Designing a nanobody against a HypC-family chaperone

The target is a HypC/HybG/HupF family protein from Pseudomonadota, a small chaperone that helps assemble hydrogenases.

Target sequence: MCLAVPAQIISLDGTLAVAEMSGVKKQIDVTLTPEVVPGDWVVVHVGYALQRIDPLKAQETLAAMRTAGNLGSDAMAAS

The site spans strand residues Leu16, Asp29, Val43, Tyr48 and Leu50 to Arg52, along with loop residues that include Thr15 and Thr31 to Glu35. The binder is a nanobody, numbered sequentially along its chain.

Starting design: QVQLQESGGGLVQAGGSLRLSCAASGRTDSILGTGWFRQAPGKEREFVAAITSIGGYENYADSVKGRFTISRDNAKNTVYLQMNSLKPEDTAVYYCAAAEFSRGRIKWLYWGQGTQVTVSS

Here is the predicted structure of the unmutated complex.
């Protein structure tokens, strides 16, 4: 699976959500993860959520991405 | 254009296990995910678990996490729900559903007829 990025749900409107990914808010489809609520973390593929994930796992993933970004590029890679 | 048939329901004692099956037929190549919902008497239908076609990502309602496992056998076009450590609260009609893009949105478009699961104390 390429490009599955952690994002945090900010708001919901039916099956659409606003999620924050890498500091940017984007609309995503949450139909396949219908139990999510604002504050939950998901992994996102091409505009839709695939799976709700543990907040600790999301934080660990984001921290790892920030460490890798510090080695090779600016903070834009942290997500 | 997709038909879903559930099987495997029945009566089981609390603490027991059951495995539900959802066999899909028809034009299944556009299905994005397959999942299970349940409805107990007097309650609204609720999400139980789903598995995505791309990547096989699994998602669970909090009430079943750690007890239920969803899986897929692509060769049989079948999705399974293994239900362990069953509680009386799990008693419900369980429905299989499949999701597809419809008019630019993902929708749970296809539903089976349901299979009864009864957990006695």
């Amino acid at each position: 699976m390429c490009l599955a990025v952690p994002a945090q749900i900010i708001s919901l409107d039916g099956t659409l959500a606003v999620a924050e990914m890498s500091g940017v808010k984007k609309q995503i489809d949450v139909t396949l993860t219908p139990e999510v609520v604002p504050g939950d973390w998901v992994v996102v593929h091409v505009g839709y959520a695939l799976q709700r994930i543990d907040p600790l796992k999301a934080q660990e993933t984001l921290a790892a991405m920030r460490t890798a970004g510090n080695l090779g590029s600016d903070a834009m890679a942290a997500s | 254009q997709v038909q879903l048939q559930e099987s495997g329901g029945g009566l089981v004692q609390a603490g027991g296990s059951l495995r539900l099956s959802c066999a899909a037929s028809g034009r299944t190549d556009s299905i994005l995910g397959t999942g299970w919902f349940r409805q107990a008497p007097g309650k609204e239908r609720e999400f139980v678990a789903a598995i995505t076609s791309i990547g096989g990502y699994e998602n669970y309602a909090d009430s079943v996490k750690g007890r239920f496992t969803i899986s897929r056998d692509n060769a049989k076009n079948t999705v399974y729900l293994q239900m362990n450590s069953l509680k009386p609260e799990d008693t419900a009609v369980y429905y299989c559903a499949a999701a597809e893009f419809s008019r630019g949105r993902i929708k749970w478009l296809y539903w089976g007829q349901g299979t009864q699961v009864t957990v006695s104390s």

All structures and binding outcomes here come from computer prediction, and none is measured in an assay. Each candidate makes one or more swaps in the incumbent, the best design so far, and is compared with it. Swaps always refer to the binder.

Candidate 1. Problem: In CDR3, Ile106 packs against target Asp29, Thr31, Leu32 and Tyr48, with backbone hydrogen bonds to Asp29 and Thr31. Should I106V be avoided? Solution: Yes, predicted binding drops. Valine keeps the packing partners but loses the bond to Asp29, so the shorter side chain may seat the loop less well.

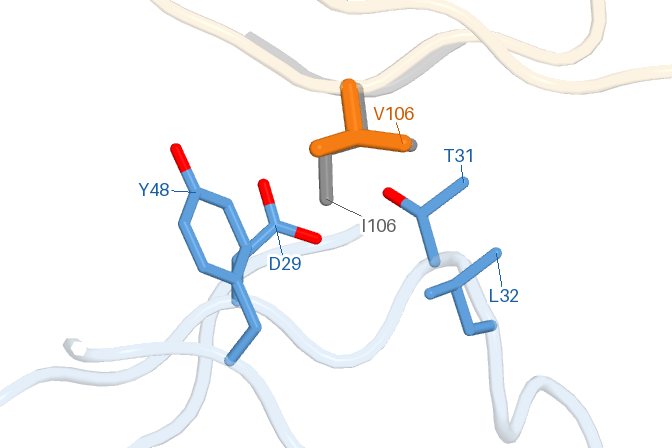
I106V beside target Asp29, Thr31, Leu32 and Tyr48, with the old side chain gray, the new one orange and the target's residues blue. Each close-up shows one of several predicted models, with close polar atoms joined by dashes; some don't hold up in repeat predictions, and the text doesn't count them.

Candidate 2. Problem: The binder's Leu32, in CDR1, grazes target Leu32 and Tyr48. Explain whether L32D gains or loses affinity. Solution: It loses a great deal of predicted affinity, and the model cannot place it reliably. A charged carboxylate probably fits poorly beside these hydrophobic side chains.

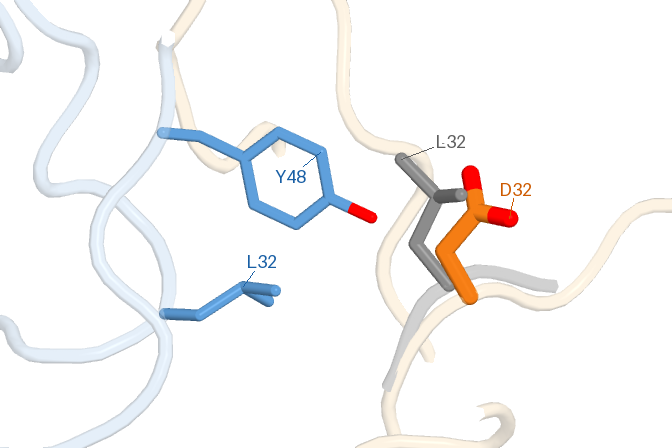
L32D overlaid on the incumbent's pose, near target Leu32 and Tyr48.

Candidate 3. Problem: In CDR2, Tyr57 rests on target Val43, Leu50 and Gln51. Does Y57A outperform the incumbent? Solution: No, it is predicted to underperform badly. Alanine reaches only Gln51, which suggests that covering the hydrophobic Val43 and Leu50 matters.

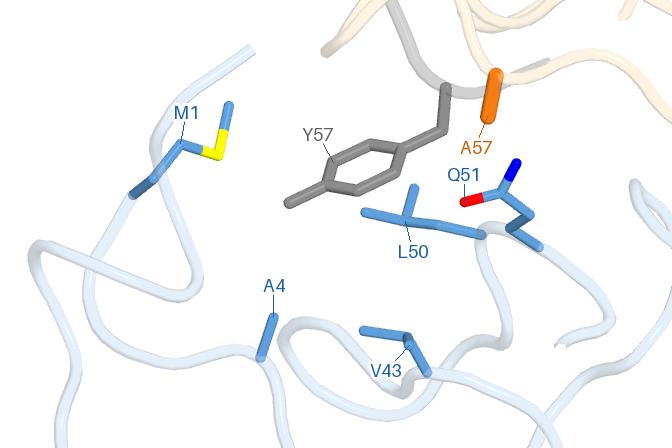
Y57A with target Val43, Leu50 and Gln51.

Candidate 4. Problem: In CDR3, Ala99 brushes target Leu32, Lys107 brushes Thr31, and Ile106 sits against Asp29, Thr31, Leu32 and Tyr48. Should A99P, I106F and K107R together be avoided? Solution: Yes, predicted binding drops sharply, and no dependable pose emerges. Proline could distort the loop, or phenylalanine could crowd its neighbors, but the effects cannot be separated.

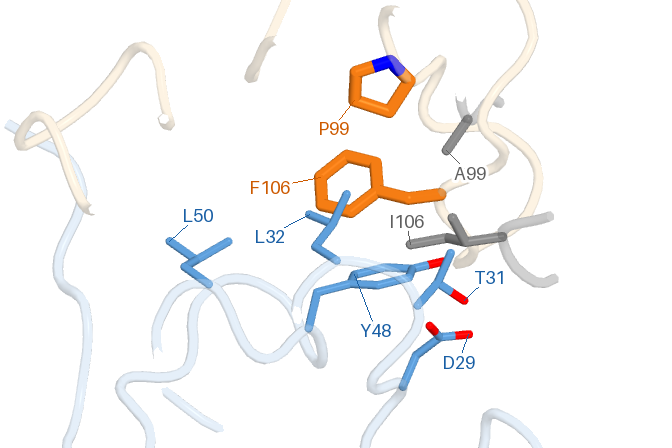
I106F and A99P near target Asp29, Thr31, Leu32 and Tyr48.

Candidate 5. Problem: Gly33 in CDR1 skims target Leu32, while in CDR3 Arg105 leans on Leu16 and Ile106 holds its usual contacts. Explain whether G33N, R105G and I106L together gain or lose affinity. Solution: Computed affinity falls steeply, and the binding geometry becomes uncertain. Reshaping adjacent contact residues may unsettle CDR3, though the new bulk at 33 could also contribute.

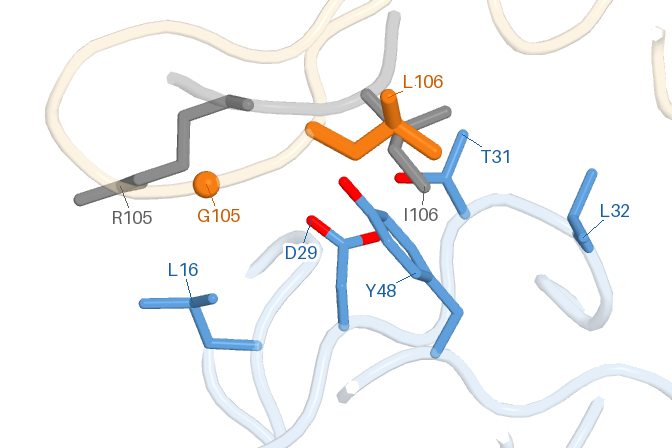
I106L and R105G near target Leu16, Asp29, Thr31 and Tyr48.

Candidate 6. Problem: Gly55 in CDR2 makes no lasting contact, Tyr57 covers target Val43, Leu50 and Gln51, and Arg105 meets Leu16. Does the G55F, Y57L, R105P variant outperform the incumbent? Solution: No, they are predicted to perform about alike, so the incumbent stays. Leu57 gives up target Val43 and Pro105 only grazes Asp29, but Phe55 lands on His45 and Leu50. That new packing may offset the losses.

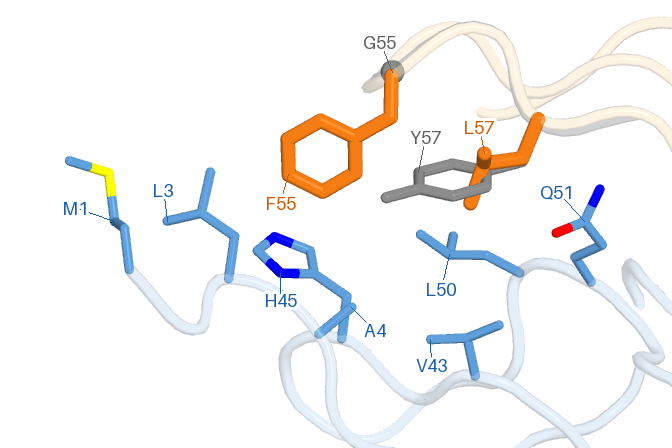
Y57L and G55F with target Val43, His45, Leu50 and Gln51.

Candidate 7. Problem: Trp108 in CDR3 lies against target Thr31 and Leu32 and hydrogen-bonds to the Thr31 backbone. Should W108K be avoided? Solution: Yes, predicted binding drops heavily, with no trustworthy pose. A flexible, charged lysine is probably a poor substitute for a broad ring over target Leu32.

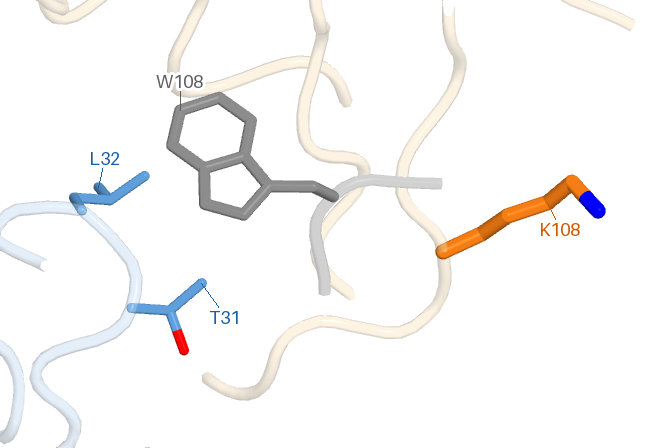
W108K overlaid on the incumbent's pose, beside target Thr31 and Leu32.

Candidate 8. Problem: Ile54 in CDR2 lightly touches target His45, Tyr48 and Leu50, Gly55 has no steady partner, and Arg105 rests on Leu16. Explain whether I54L, G55A and R105S together gain or lose affinity. Solution: They lose much predicted affinity. Leu54 packs against target His45, Ala55 finds no partner, and Ser105 leaves Leu16, just brushing Asp29. These modest shifts do not identify a cause.

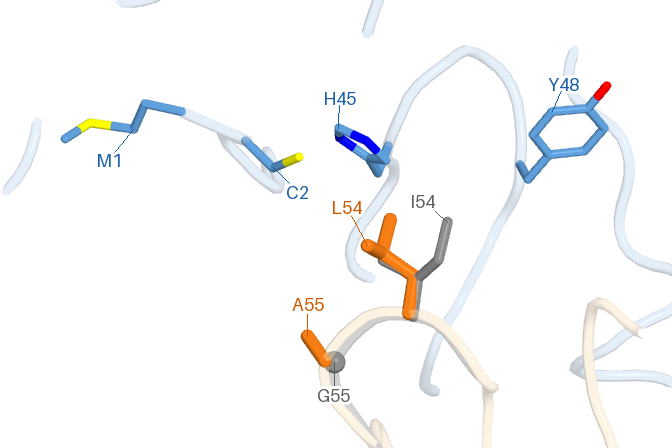
I54L and G55A near target His45 and Tyr48.

Candidate 9. Problem: Arg105, Ile106 and Trp108 together contact target Leu16, Asp29, Thr31, Leu32 and Tyr48. Does the R105L, I106T, W108V variant outperform the incumbent? Solution: No, it underperforms by a wide margin in the prediction, and its placement is unclear. Shrinking all these side chains plausibly removes too much of CDR3's binding surface.

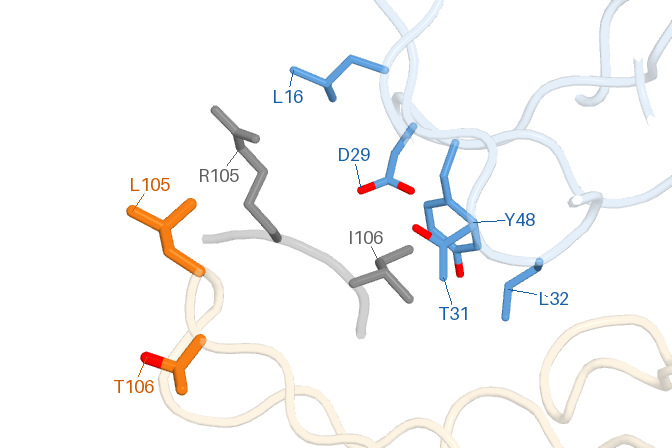
I106T and R105L overlaid on the incumbent's pose, near target Leu16, Asp29, Thr31 and Tyr48.

Candidate 10. Problem: Gly55 has no consistent contact with the target. Should G55A on its own be avoided? Solution: Yes, predicted binding drops sharply. Alanine has no partner either, so contacts do not explain the result. The loop may prefer glycine's flexibility, with phenylalanine's packing compensating in candidate 6. This swap could also account for the loss in candidate 8.

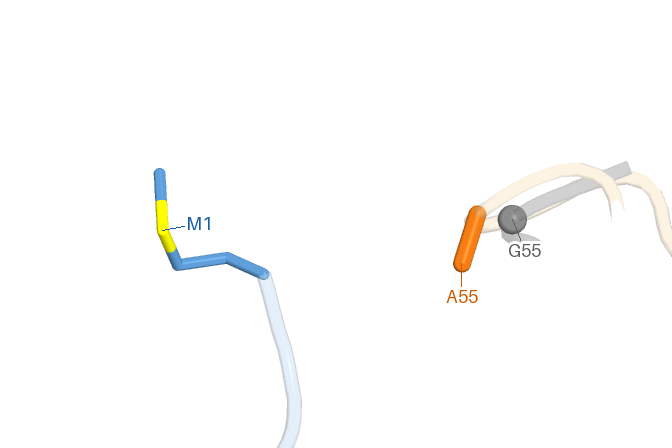
G55A shown with target Met1.

Candidate 11. Problem: Ala50 in CDR2 only just reaches target Leu32. Explain whether A50L gains or loses affinity. Solution: It gains predicted affinity and becomes the incumbent. The new leucine packs against target Leu32 and Pro34, probably filling a hydrophobic gap. Binder Ile54 settles onto His45, and Asn59 bonds to the target's Leu32 backbone. The gain comes despite lost hydrogen bonds from binder Tyr60 to Arg52 and from Trp108 to Thr31.

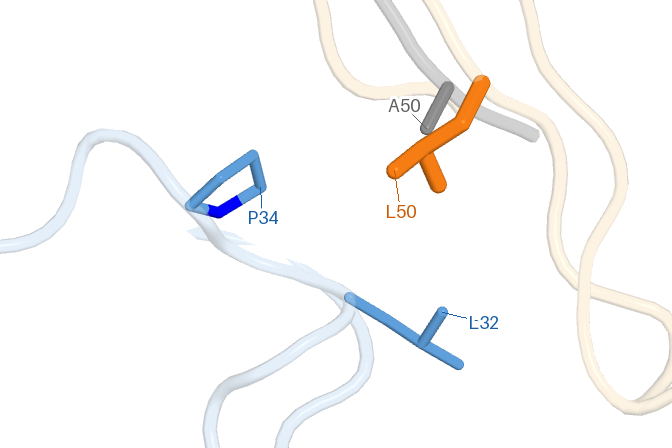
A50L with target Leu32 and Pro34.

Candidate 12. Problem: Binder Leu32 grazes target Leu32 and Tyr48, Ile54 now rests on His45, and Glu58 in CDR2 makes a backbone hydrogen bond to Gln51. Does the L32I, I54H, E58Y variant outperform the incumbent? Solution: Yes, it is predicted to outperform, and these swaps join A50L in the new incumbent. Tyr58 keeps the backbone bond and adds packing on target Gln51, while Ile32 stays peripheral and His54 has no steady contact. Binder Arg105 gains a hydrogen bond to Thr15 and a salt bridge to Asp29, though Thr52 leaves target Leu50. The added contacts may explain the gain, but no single swap can take the credit.

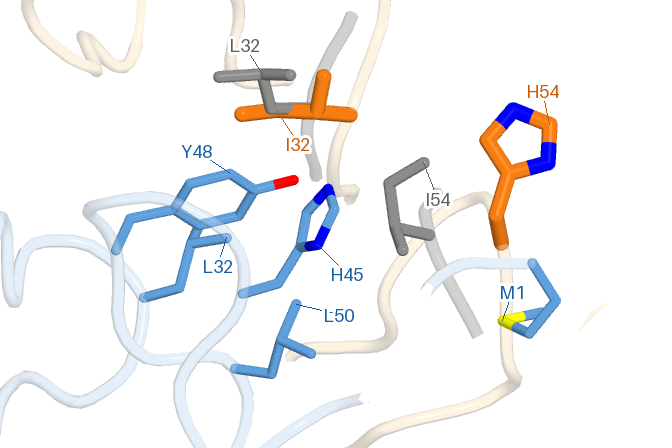
I54H and L32I near target Leu32, His45, Tyr48 and Leu50.

Candidate 13. Problem: Ile32 skims target Leu32, Gly55 has no partner, and Arg105 engages Thr15, Leu16 and Asp29. Should I32M, G55E and R105F together be avoided? Solution: Yes, predicted binding drops. Met32 remains a light contact, and neither Glu55 nor Phe105 holds onto the target. Losing arginine's polar bonds is a plausible cause, although Tyr58 also loses its packing on target Gln51.

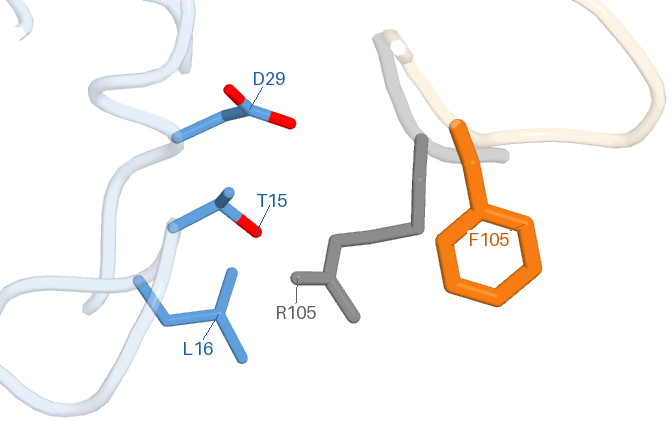
R105F, one of this candidate's swaps, with target Thr15, Leu16 and Asp29.

Candidate 14. Problem: Ser30 in CDR1 has no steady contact, Tyr58 bonds to and packs against target Gln51, and Arg105 spans Thr15, Leu16 and Asp29. Explain whether S30G, Y58T and R105P together gain or lose affinity. Solution: The modelled loss is large. Gly30 remains free, Thr58 keeps only the backbone bond, Pro105 merely brushes Thr15 and Asp29, and Ile106 slips off target Leu32. R105P probably costs more here than in candidate 6 because there is now a salt bridge to lose, but the other swaps may share the blame.

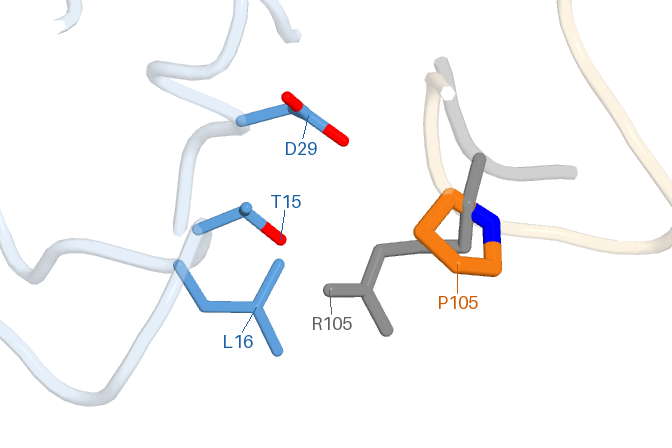
R105P near target Thr15, Leu16 and Asp29.

Candidate 15. Problem: Tyr57 still covers target Val43, Leu50 and Gln51. Does Y57F outperform the incumbent? Solution: No, it is predicted to underperform. Phenylalanine keeps the same partners, so local contacts do not explain the hydroxyl's apparent value. Farther away, framework Asp62 loses a backbone hydrogen bond to target Glu35, hinting at a shifted pose.

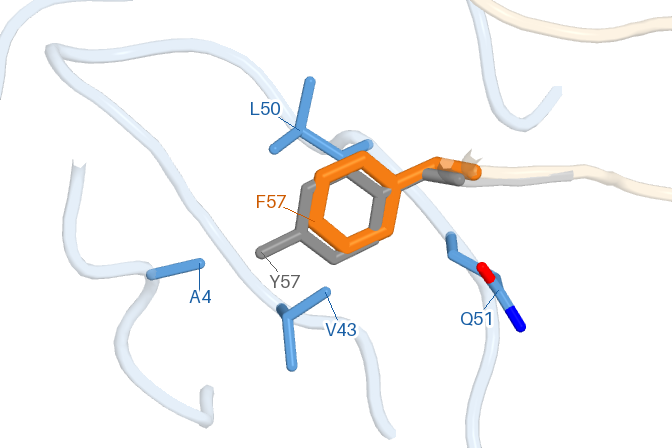
Y57F with target Ala4, Val43, Leu50 and Gln51.

Candidate 16. Problem: Arg105 hydrogen-bonds to target Thr15, packs against Leu16 and forms a salt bridge with Asp29. Should R105F alone be avoided? Solution: Yes, predicted binding drops. Phenylalanine keeps the Leu16 packing but loses the polar bonds, suggesting that hydrophobic contact cannot replace them here. This swap may also explain candidate 13.

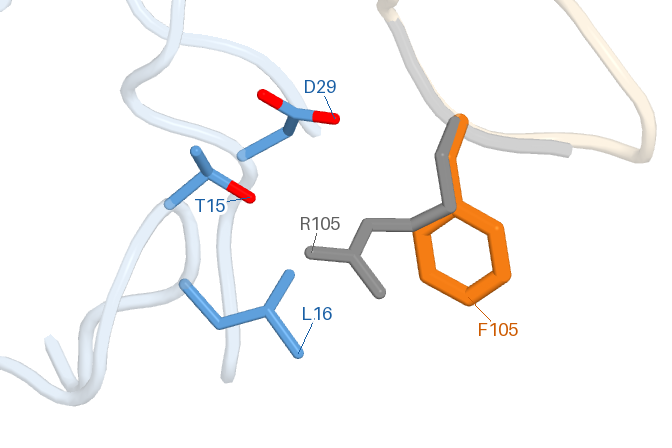
R105F with target Thr15, Leu16 and Asp29.

The best design overall is candidate 12, carrying L32I, A50L, I54H and E58Y. It is predicted to bind better than the start, with a confidently modelled interface.

Final design: QVQLQESGGGLVQAGGSLRLSCAASGRTDSIIGTGWFRQAPGKEREFVALITSHGGYYNYADSVKGRFTISRDNAKNTVYLQMNSLKPEDTAVYYCAAAEFSRGRIKWLYWGQGTQVTVSS

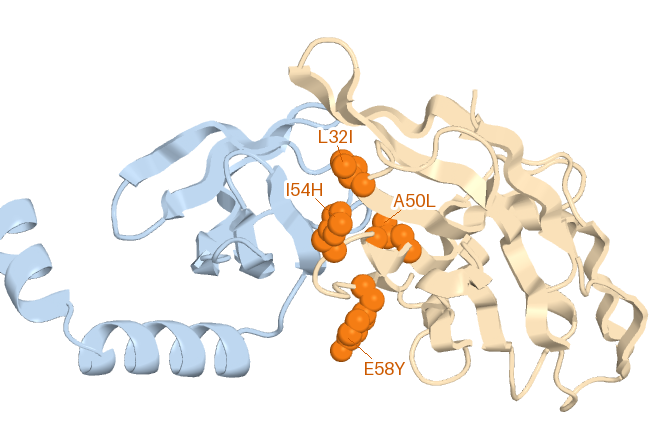
The whole final complex, with the target pale blue, the binder pale orange and side chains that differ from the start as orange spheres.

So what does this target want? The predictions favor hydrophobic cover around its Leu32, supplied by leucine at binder position 50, isoleucine at 106 and tryptophan at 108. They favor tyrosine at 57 over target Val43, Leu50 and Gln51, and arginine at 105 to reach Thr15 and Asp29. Tyrosine at 58 adds packing on Gln51, although its benefit is never isolated. Binder Phe47, Asn59, Asp62 and Phe101 also carry the modelled interface, but no candidate varies them.

The predictions argue against aspartate at binder position 32, lysine at 108, alanine at 55 or 57, and phenylalanine at 105. Even conservative trims such as I106V and Y57F lower computed binding, and every candidate that changes several CDR3 residues at once fares much worse.